A glutamate on one of the target's helices lay at the heart of this site, flanked by arginines and hydrogen-bonded by two loops of the starting nanobody. Beside it was a hydrophobic patch of valine, alanine and phenylalanine side chains. The target was a bacterial DUF1844 domain-containing protein, or possibly one domain of it.

Target sequence: MLASAEEVGVSARPEISFNALVVSLATSAAVHLGDVVDSSSGKRQSPNIEAAGHMLDLLVVLADKTKGNLTPGEEVFLTRVLKELRMRYAEACNSGGSATP

Starting nanobody: QVQLVESGGALVQPGGSLRLSCAASGFDFDIASFRWYRQAPGKEREWVAGMLGALNLPSYEDSVKGRFTISRDDARNTVYLQMNSLKPEDTAVYYCNVYAGSNYWGQGTQVTVSS

Predicted structure:
Amino acid sequence: MLASAEEVGVSARPEISFNALVVSLATSAAVHLGDVVDSSSGKRQSPNIEAAGHMLDLLVVLADKTKGNLTPGEEVFLTRVLKELRMRYAEACNSGGSATP
Amino acid sequence: QVQLVESGGALVQPGGSLRLSCAASGFDFDIASFRWYRQAPGKEREWVAGMLGALNLPSYEDSVKGRFTISRDDARNTVYLQMNSLKPEDTAVYYCNVYAGSNYWGQGTQVTVSS
């Protein structure tokens, strides 16, 4: 029968960790919420609730799909990030899409 | 009950340094997003710096980058704003802010930079 497909080469370096993936998505959400400066402009953006919500939804999908397959440290980190961003999202929605003074 | 108490504001000469403190209590400090705002006379309150709690990610308004540093001391439940190379335009009341179900503000601390 067919040989294994295990001839894939060495993975790219440096390796992206799970927490690095979480940071990437969470930072994008935070930029859309106006909590972090946009790297391309160097300035805080006006909040974009739709885009922030989309990034949060991606994190929720990530949490659901990885359930039971995270280290304790990874699970704690993802849980804290989601809790913080949900709180910030709620604040932004209540303020009409702007970070409160 | 959430409390934020700023301190460290003073009169300094241009080029001087100050460190502001914000002592915080009554919420989960580890995941709180802290911000510093300032308000100069006759102007609207403006964002200066922020730090996401879980991500430990600082961010700065463009005019203070490289001069101001936000930091936190989890053991003391305190957030700091180190201000270096101070300019007259940095003169303002500085406010600590956190969102914990509602927005909470400290009383403010006056920073005056004049020759």
């Amino acid at each position: 029968m067919l040989a294994s497909a295990e001839e894939v080469g060495v993975s790219a370096r440096p390796e992206i960790s799970f927490n690095a993936l979480v940071v990437s998505l969470a930072t994008s959400a935070a930029v859309h919420l106006g909590d972090v400066v946009d790297s391309s402009s160097g300035k805080r953006q006006s909040p974009n609730i739709e885009a922030a919500g989309h990034m949060l939804d991606l994190l929720v999908v990530l949490a659901d799909k990885t359930k039971g397959n995270l280290t304790p440290g990874e699970e704690v980190f993802l849980t804290r990030v989601l809790k913080e961003l949900r709180m910030r999202y709620a604040e932004a929605c209540n303020s009409g899409g702007s970070a409160t003074p | 009950q959430v409390q934020l108490v700023e301190s460290g504001g003073a009169l300094v000469q241009p080029g001087g340094s100050l460190r502001l403190s914000c002592a915080a209590s009554g919420f989960d400090f580890d995941i709180a997003s802290f911000r510093w705002y300032r308000q100069a006379p006759g102007k609207e309150r403006e964002w200066v710096a922020g730090m996401l709690g879980a991500l430990n990610l600082p961010s700065y308004e463009d005019s203070v980058k490289g001069r101001f540093t936000i930091s936190r001391d989890d053991a003391r439940n305190t957030v700091y704003l180190q201000m270096n190379s101070l300019k007259p335009e940095d003169t303002a009341v500085y406010y600590c802010n956190v969102y914990a179900g509602s927005n909470y503000w400290g009383q403010g601390t006056q920073v005056t930079v004049s020759s």

All structures and changes in binding described here were predicted, not measured.

That glutamate, target Glu84, bonded to the binder's Ser33 in CDR1 and the backbone of Gly53 and Ala54 in CDR2. Binder Leu55 covered the hydrophobic patch, while Tyr99 and Asn103 in CDR3 met target Glu91. Each trial was made on, and compared with, the best design so far, called the working design.

The first trial combined S33P, Y99K and N103H, and was predicted to be strongly deleterious. The variant could not be placed reliably on the target. Proline lacks the hydroxyl that serine offered target Glu84, and lysine lacks the ring that lay against target Met87 and Glu91, so either could have contributed.

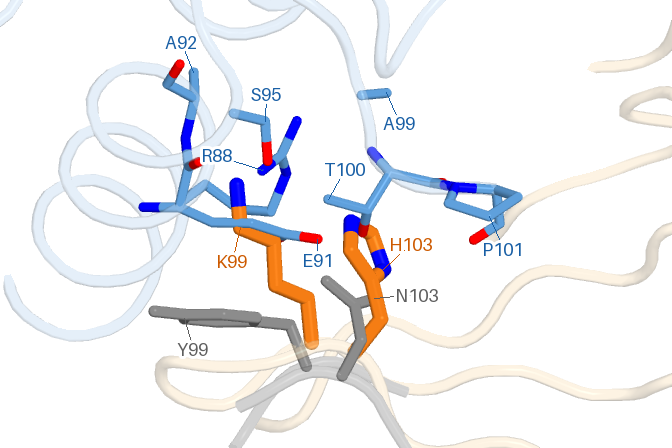
Y99K and N103H overlaid on the earlier pose near target Arg88 and Glu91, with old side chains gray, new ones orange and target residues blue. The close-ups each come from a single predicted structure, whose polar contacts are dashed; the text counts only contacts that most of the models share.

A54R, N97S and Y99K together gave a large predicted loss. No dependable binding geometry emerged. Binder Ala54 had nestled against target Arg80, Val81 and Glu84, where an arginine might be repelled by Arg80. The binder also gave up its Tyr99 ring again, whereas Asn97 had no stable contact to lose.

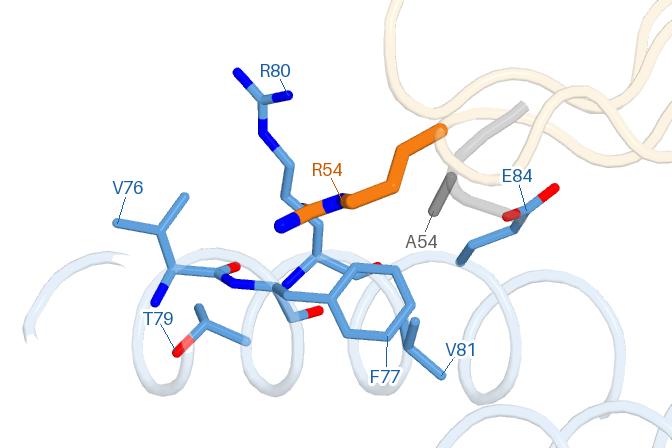
A54R overlaid on the earlier pose, beside target Arg80, Val81 and Glu84.

Next came S33Y, G53V and N103Q, predicted to be highly deleterious. All three original residues had hydrogen-bonded to target glutamates, two of them to Glu84. A tyrosine ring and a branched valine may have fitted poorly there, although the model was too uncertain to show it.

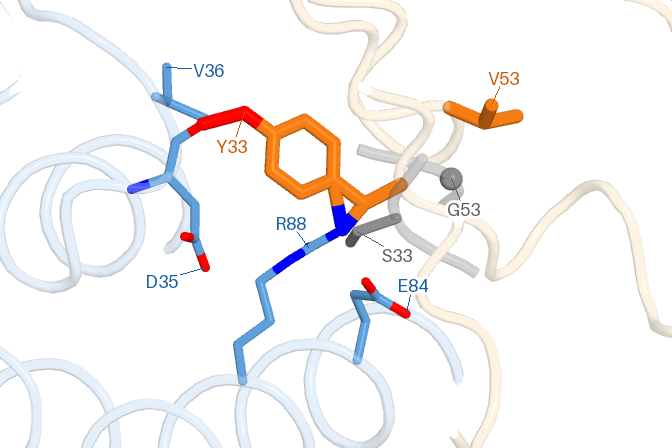
S33Y and G53V with target Asp35, Glu84 and Arg88.

With G53A, S59D and Y99P, the result was a steep predicted loss. Binder Ser59 had bonded to the backbone of target Val37, in a loop that also carries Asp35, and an added negative charge might be unwelcome there. Proline also removed the binder's Tyr99 ring and would constrain CDR3. Without a trustworthy complex, neither explanation could be checked.

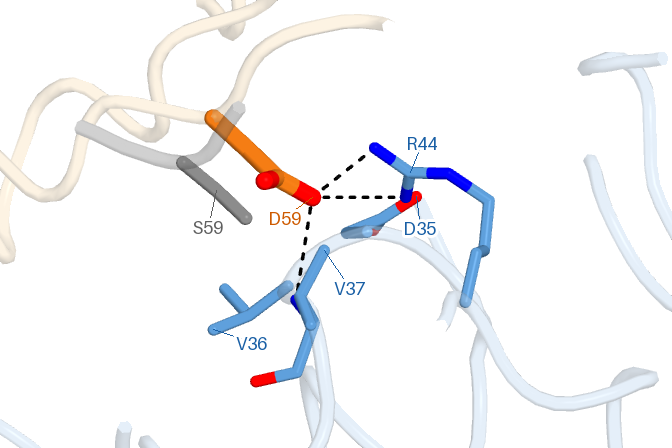
S59D beside target Asp35, Val36, Val37 and Arg44.

The single replacement R35E was predicted to be strongly deleterious. Binder Arg35 had sat close to the like charge of target Arg88 while forming a salt bridge with target Glu91. Reversing the charge left no convincing pose, suggesting that any relief near Arg88 was outweighed by setting one acid against another.

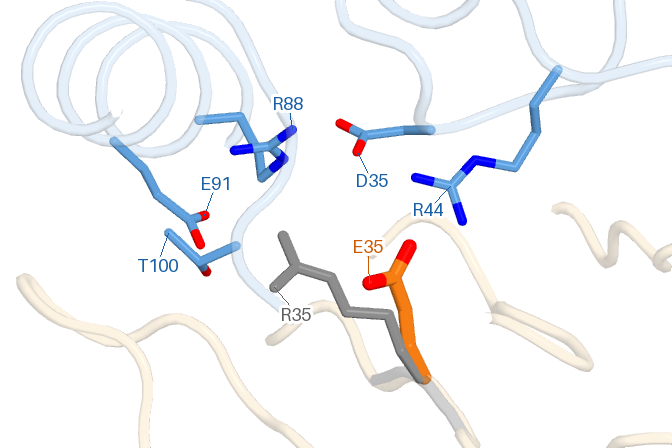
R35E overlaid on the earlier pose, among target Asp35, Arg88 and Glu91.

The trial of L52H, A54F and S59Q was predicted to be neutral. Binder His52 added hydrogen bonds to target Asp35 and Glu84, and Gln59 kept the bond to target Val37 while reaching Val36. Binder Phe54 retained its backbone bond but packed only against target Val81, and Leu55 lost touch with target Val23. These changes may have cancelled out, and the starting nanobody remained the working design.

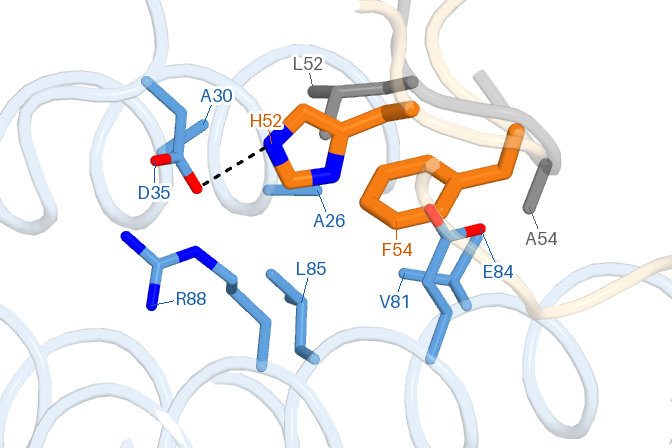
A54F and L52H with target Ala30, Asp35, Val81 and Glu84.

A54Y, L55Q and A100I produced a large predicted loss. Binder Leu55 had rested on target Val23, Ala26, Phe77 and Val81, a surface offering little to glutamine's polar amide. That mismatch was a plausible cause, but the pose was unresolved. The added bulk at binder Ala54, or at Ala100, which had only grazed target Met87, could also have mattered.

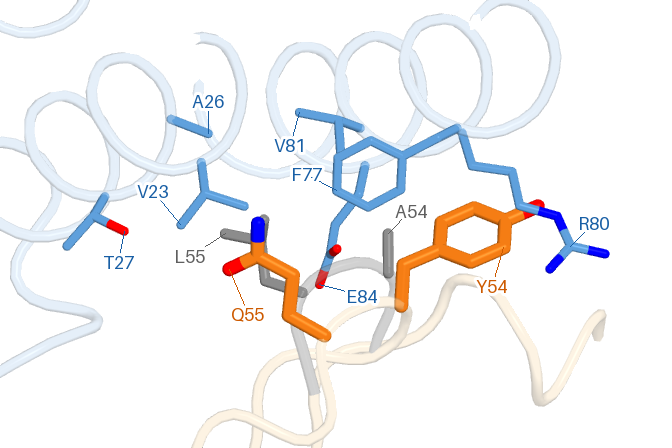
L55Q and A54Y overlaid on the earlier pose, near target Val23, Ala26, Phe77 and Val81.

Combining D30E, I31N and N103L was predicted to be severely deleterious. Binder Asp30 had formed a salt bridge with target Arg80, and Ile31 had lain along target Arg80 and Lys83, whose long hydrocarbon stems can support a nonpolar neighbor. Asparagine probably suited those stems less well, and leucine could not reproduce binder Asn103's hydrogen bond to target Glu91. The new contacts could not be established.

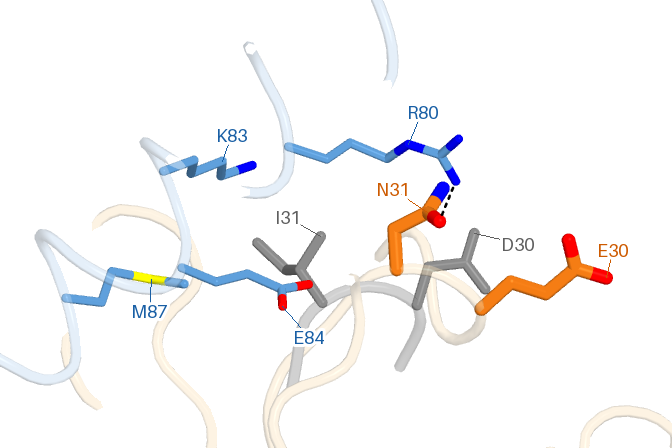
I31N and D30E beside target Arg80 and Lys83.

For I31K with S59F, the predicted loss was large. Lysine would bring a positive charge up to target Arg80 and Lys83, while phenylalanine has no hydroxyl for the backbone of target Val37. Either might explain why the variant found no well-defined position.

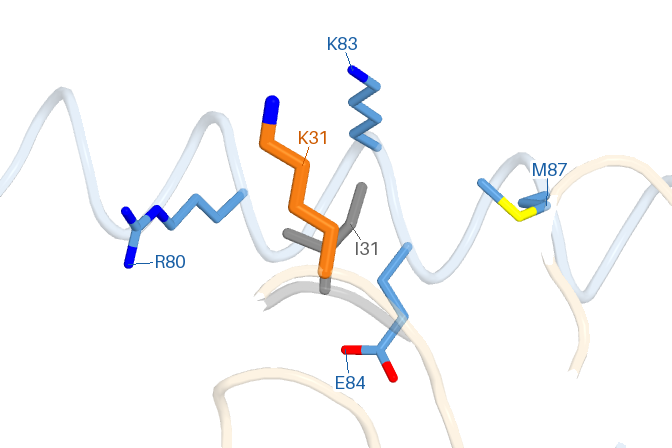
I31K overlaid on the earlier pose, near target Arg80, Lys83 and Met87.

L52S and N103E were predicted to be deleterious, though less severely. Serine would cover less of target Asp35 and Glu84 than leucine had, and the new glutamate would face target Glu91, possibly turning a hydrogen bond into repulsion. The modelled complex was again unreliable.

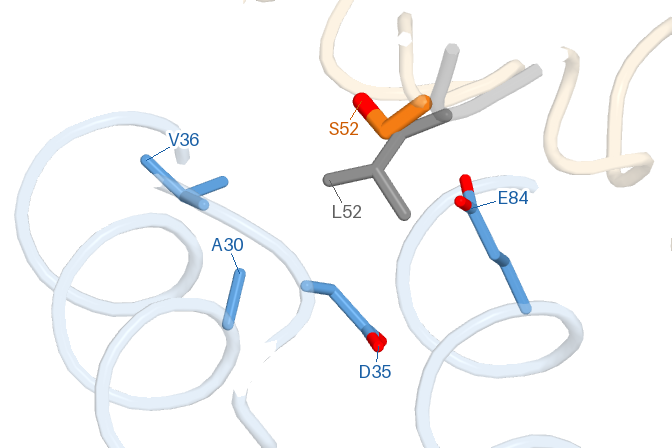
L52S with target Ala30, Asp35 and Glu84.

I31V, S33T and L55F together gave a large predicted gain, and all three entered the working design. Binder Val31 kept target Arg80 and Lys83 and added Met87. Binder Thr33 bonded to target Glu84 through both backbone and side chain, and leaned against target Arg88. Binder Phe55 touched the same four hydrophobic residues as leucine, perhaps covering them more fully. Each replacement preserved the character of its position, but none could be credited alone.

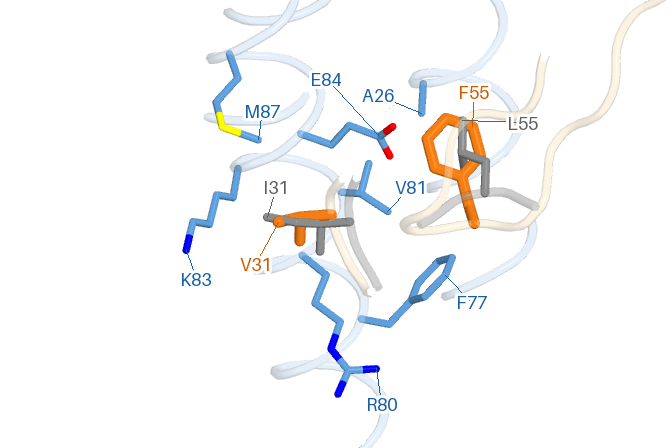
L55F and I31V with target Phe77, Arg80, Val81, Lys83 and Met87.

On that background, A54V, F55L and Y99D were predicted to be strongly deleterious. Leucine reversed one of the recent replacements, and valine added a branch beside target Val81. Aspartate put a negative charge near target Glu91 in place of a ring that had spanned Met87, Arg88 and Glu91. No credible pose was available to separate these possible costs.

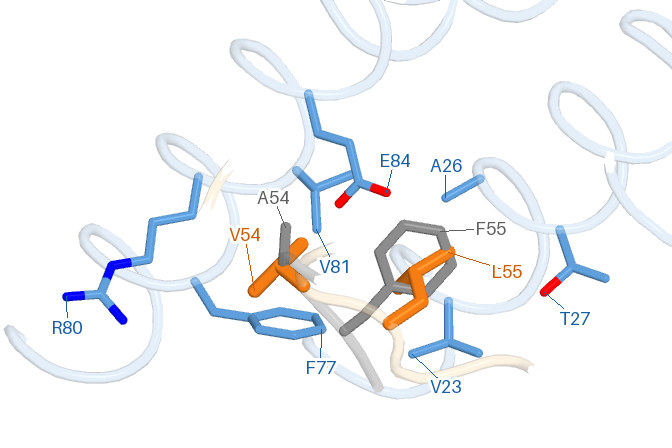
F55L and A54V near target Val23, Phe77, Val81 and Glu84.

Pairing G53M with N97S was predicted to be beneficial, and both were carried forward. Binder Met53 made the same backbone bond to target Glu84 as glycine, and Ser97, like asparagine, made no lasting contact. Elsewhere, binder Phe55 traded target Val23 for Leu85, Leu52 reached target Ala30, and Tyr99 lost target Arg88 and a hydrogen bond to the Met87 backbone. These contacts did not clearly explain the gain.

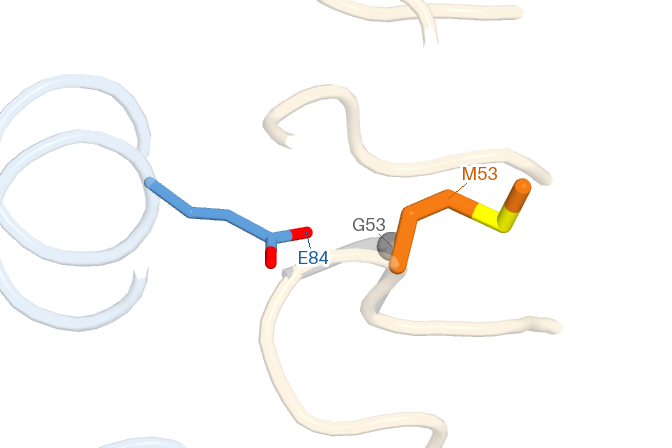
G53M beside target Glu84.

D30N, L52Y and F55N led to a heavy predicted loss. The binder gave up the charge that paired Asp30 with target Arg80, gained a bulky ring near target Glu84, and offered the hydrophobic patch a small polar amide. Its placement became uncertain, and any of the three could have been responsible.

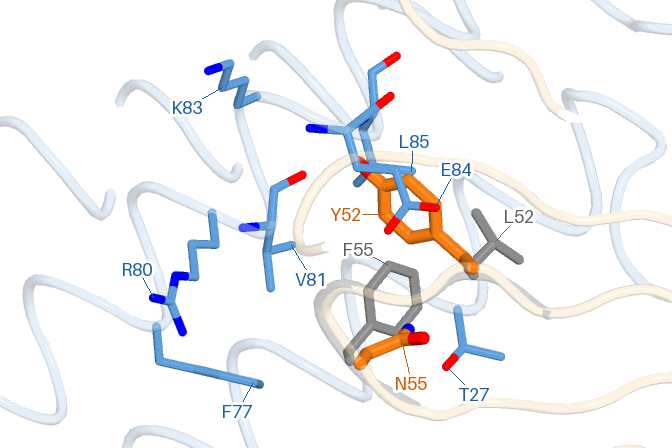
F55N and L52Y overlaid on the earlier pose, near target Phe77, Val81, Glu84 and Leu85.

The single replacement T33L was predicted to be beneficial and joined the working design. Leucine surrendered threonine's hydrogen bond to target Glu84 but packed against target Asp35 as well as Arg88, while the backbone of binder Ala32 picked up a bond to Glu84. That rearrangement apparently outweighed the loss of two salt bridges, from binder Asp28 to target Lys83 and from binder Arg35 to target Glu91.

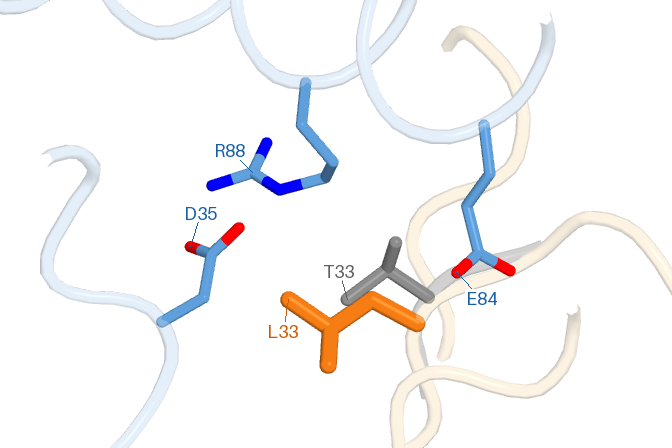
T33L with target Asp35, Glu84 and Arg88.

M53E with F55M brought a large predicted loss. Binder Met55 still touched target Val23, Ala26 and Phe77, but no longer Val81 or Leu85. Binder Glu53 kept its backbone bond to target Glu84, yet Ala32 lost its own, and Val31 slipped off target Arg80 and Glu84. Thinner coverage of the patch and repulsion between the glutamates were both plausible causes.

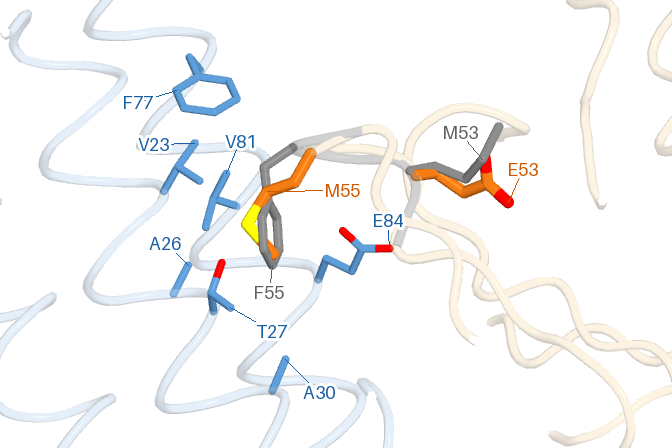
F55M and M53E with target Val23, Phe77, Val81 and Glu84.

On its own, A32L was predicted to be strongly deleterious. Binder Ala32 had engaged target Glu84 through its backbone, so a larger side chain may have distorted the loop presenting that bond. The variant's pose was too doubtful to confirm this.

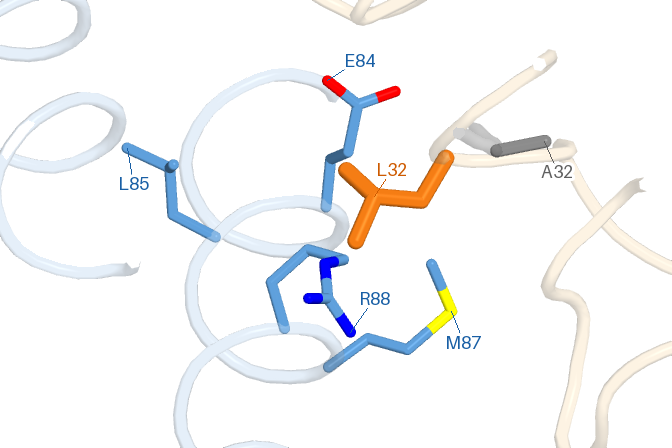
A32L overlaid on the earlier pose, near target Glu84, Met87 and Arg88.

The best design overall carried I31V, S33L, G53M, L55F and N97S. It had a confidently modelled interface and a large predicted gain over the start.

Final sequence: QVQLVESGGALVQPGGSLRLSCAASGFDFDVALFRWYRQAPGKEREWVAGMLMAFNLPSYEDSVKGRFTISRDDARNTVYLQMNSLKPEDTAVYYCSVYAGSNYWGQGTQVTVSS

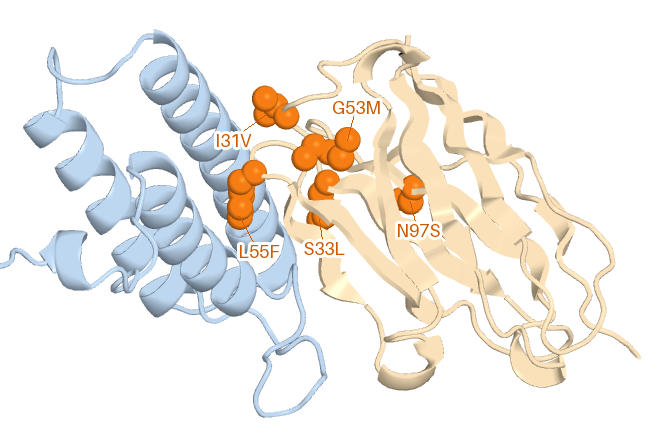
The final complex, with the target pale blue, the binder pale orange and side chains that differ from the start as orange spheres.

The predictions favored a binder that surrounded target Glu84 with backbone hydrogen bonds from positions 32, 53 and 54, then packed nonpolar side chains around that center. These were phenylalanine at 55 on the hydrophobic patch, valine at 31 along target Arg80 and Lys83, and leucine at 33 against target Asp35 and Arg88. Binder position 32 did better small, whereas 53 had room for methionine. At the edges, binder Asp30 paired with target Arg80, Tyr99 covered target Met87, Arg88 and Glu91, and Trp47, Leu57 and Ser59 held the target loop around Val36 and Val37.

The clearest things to avoid in the binder were glutamate in place of Arg35 and leucine in place of Ala32, each tested alone. More tentatively, since they came in combinations, the predictions disfavored polar side chains at 31 or 55, an acid at 53, and removal of the aromatic ring at 99.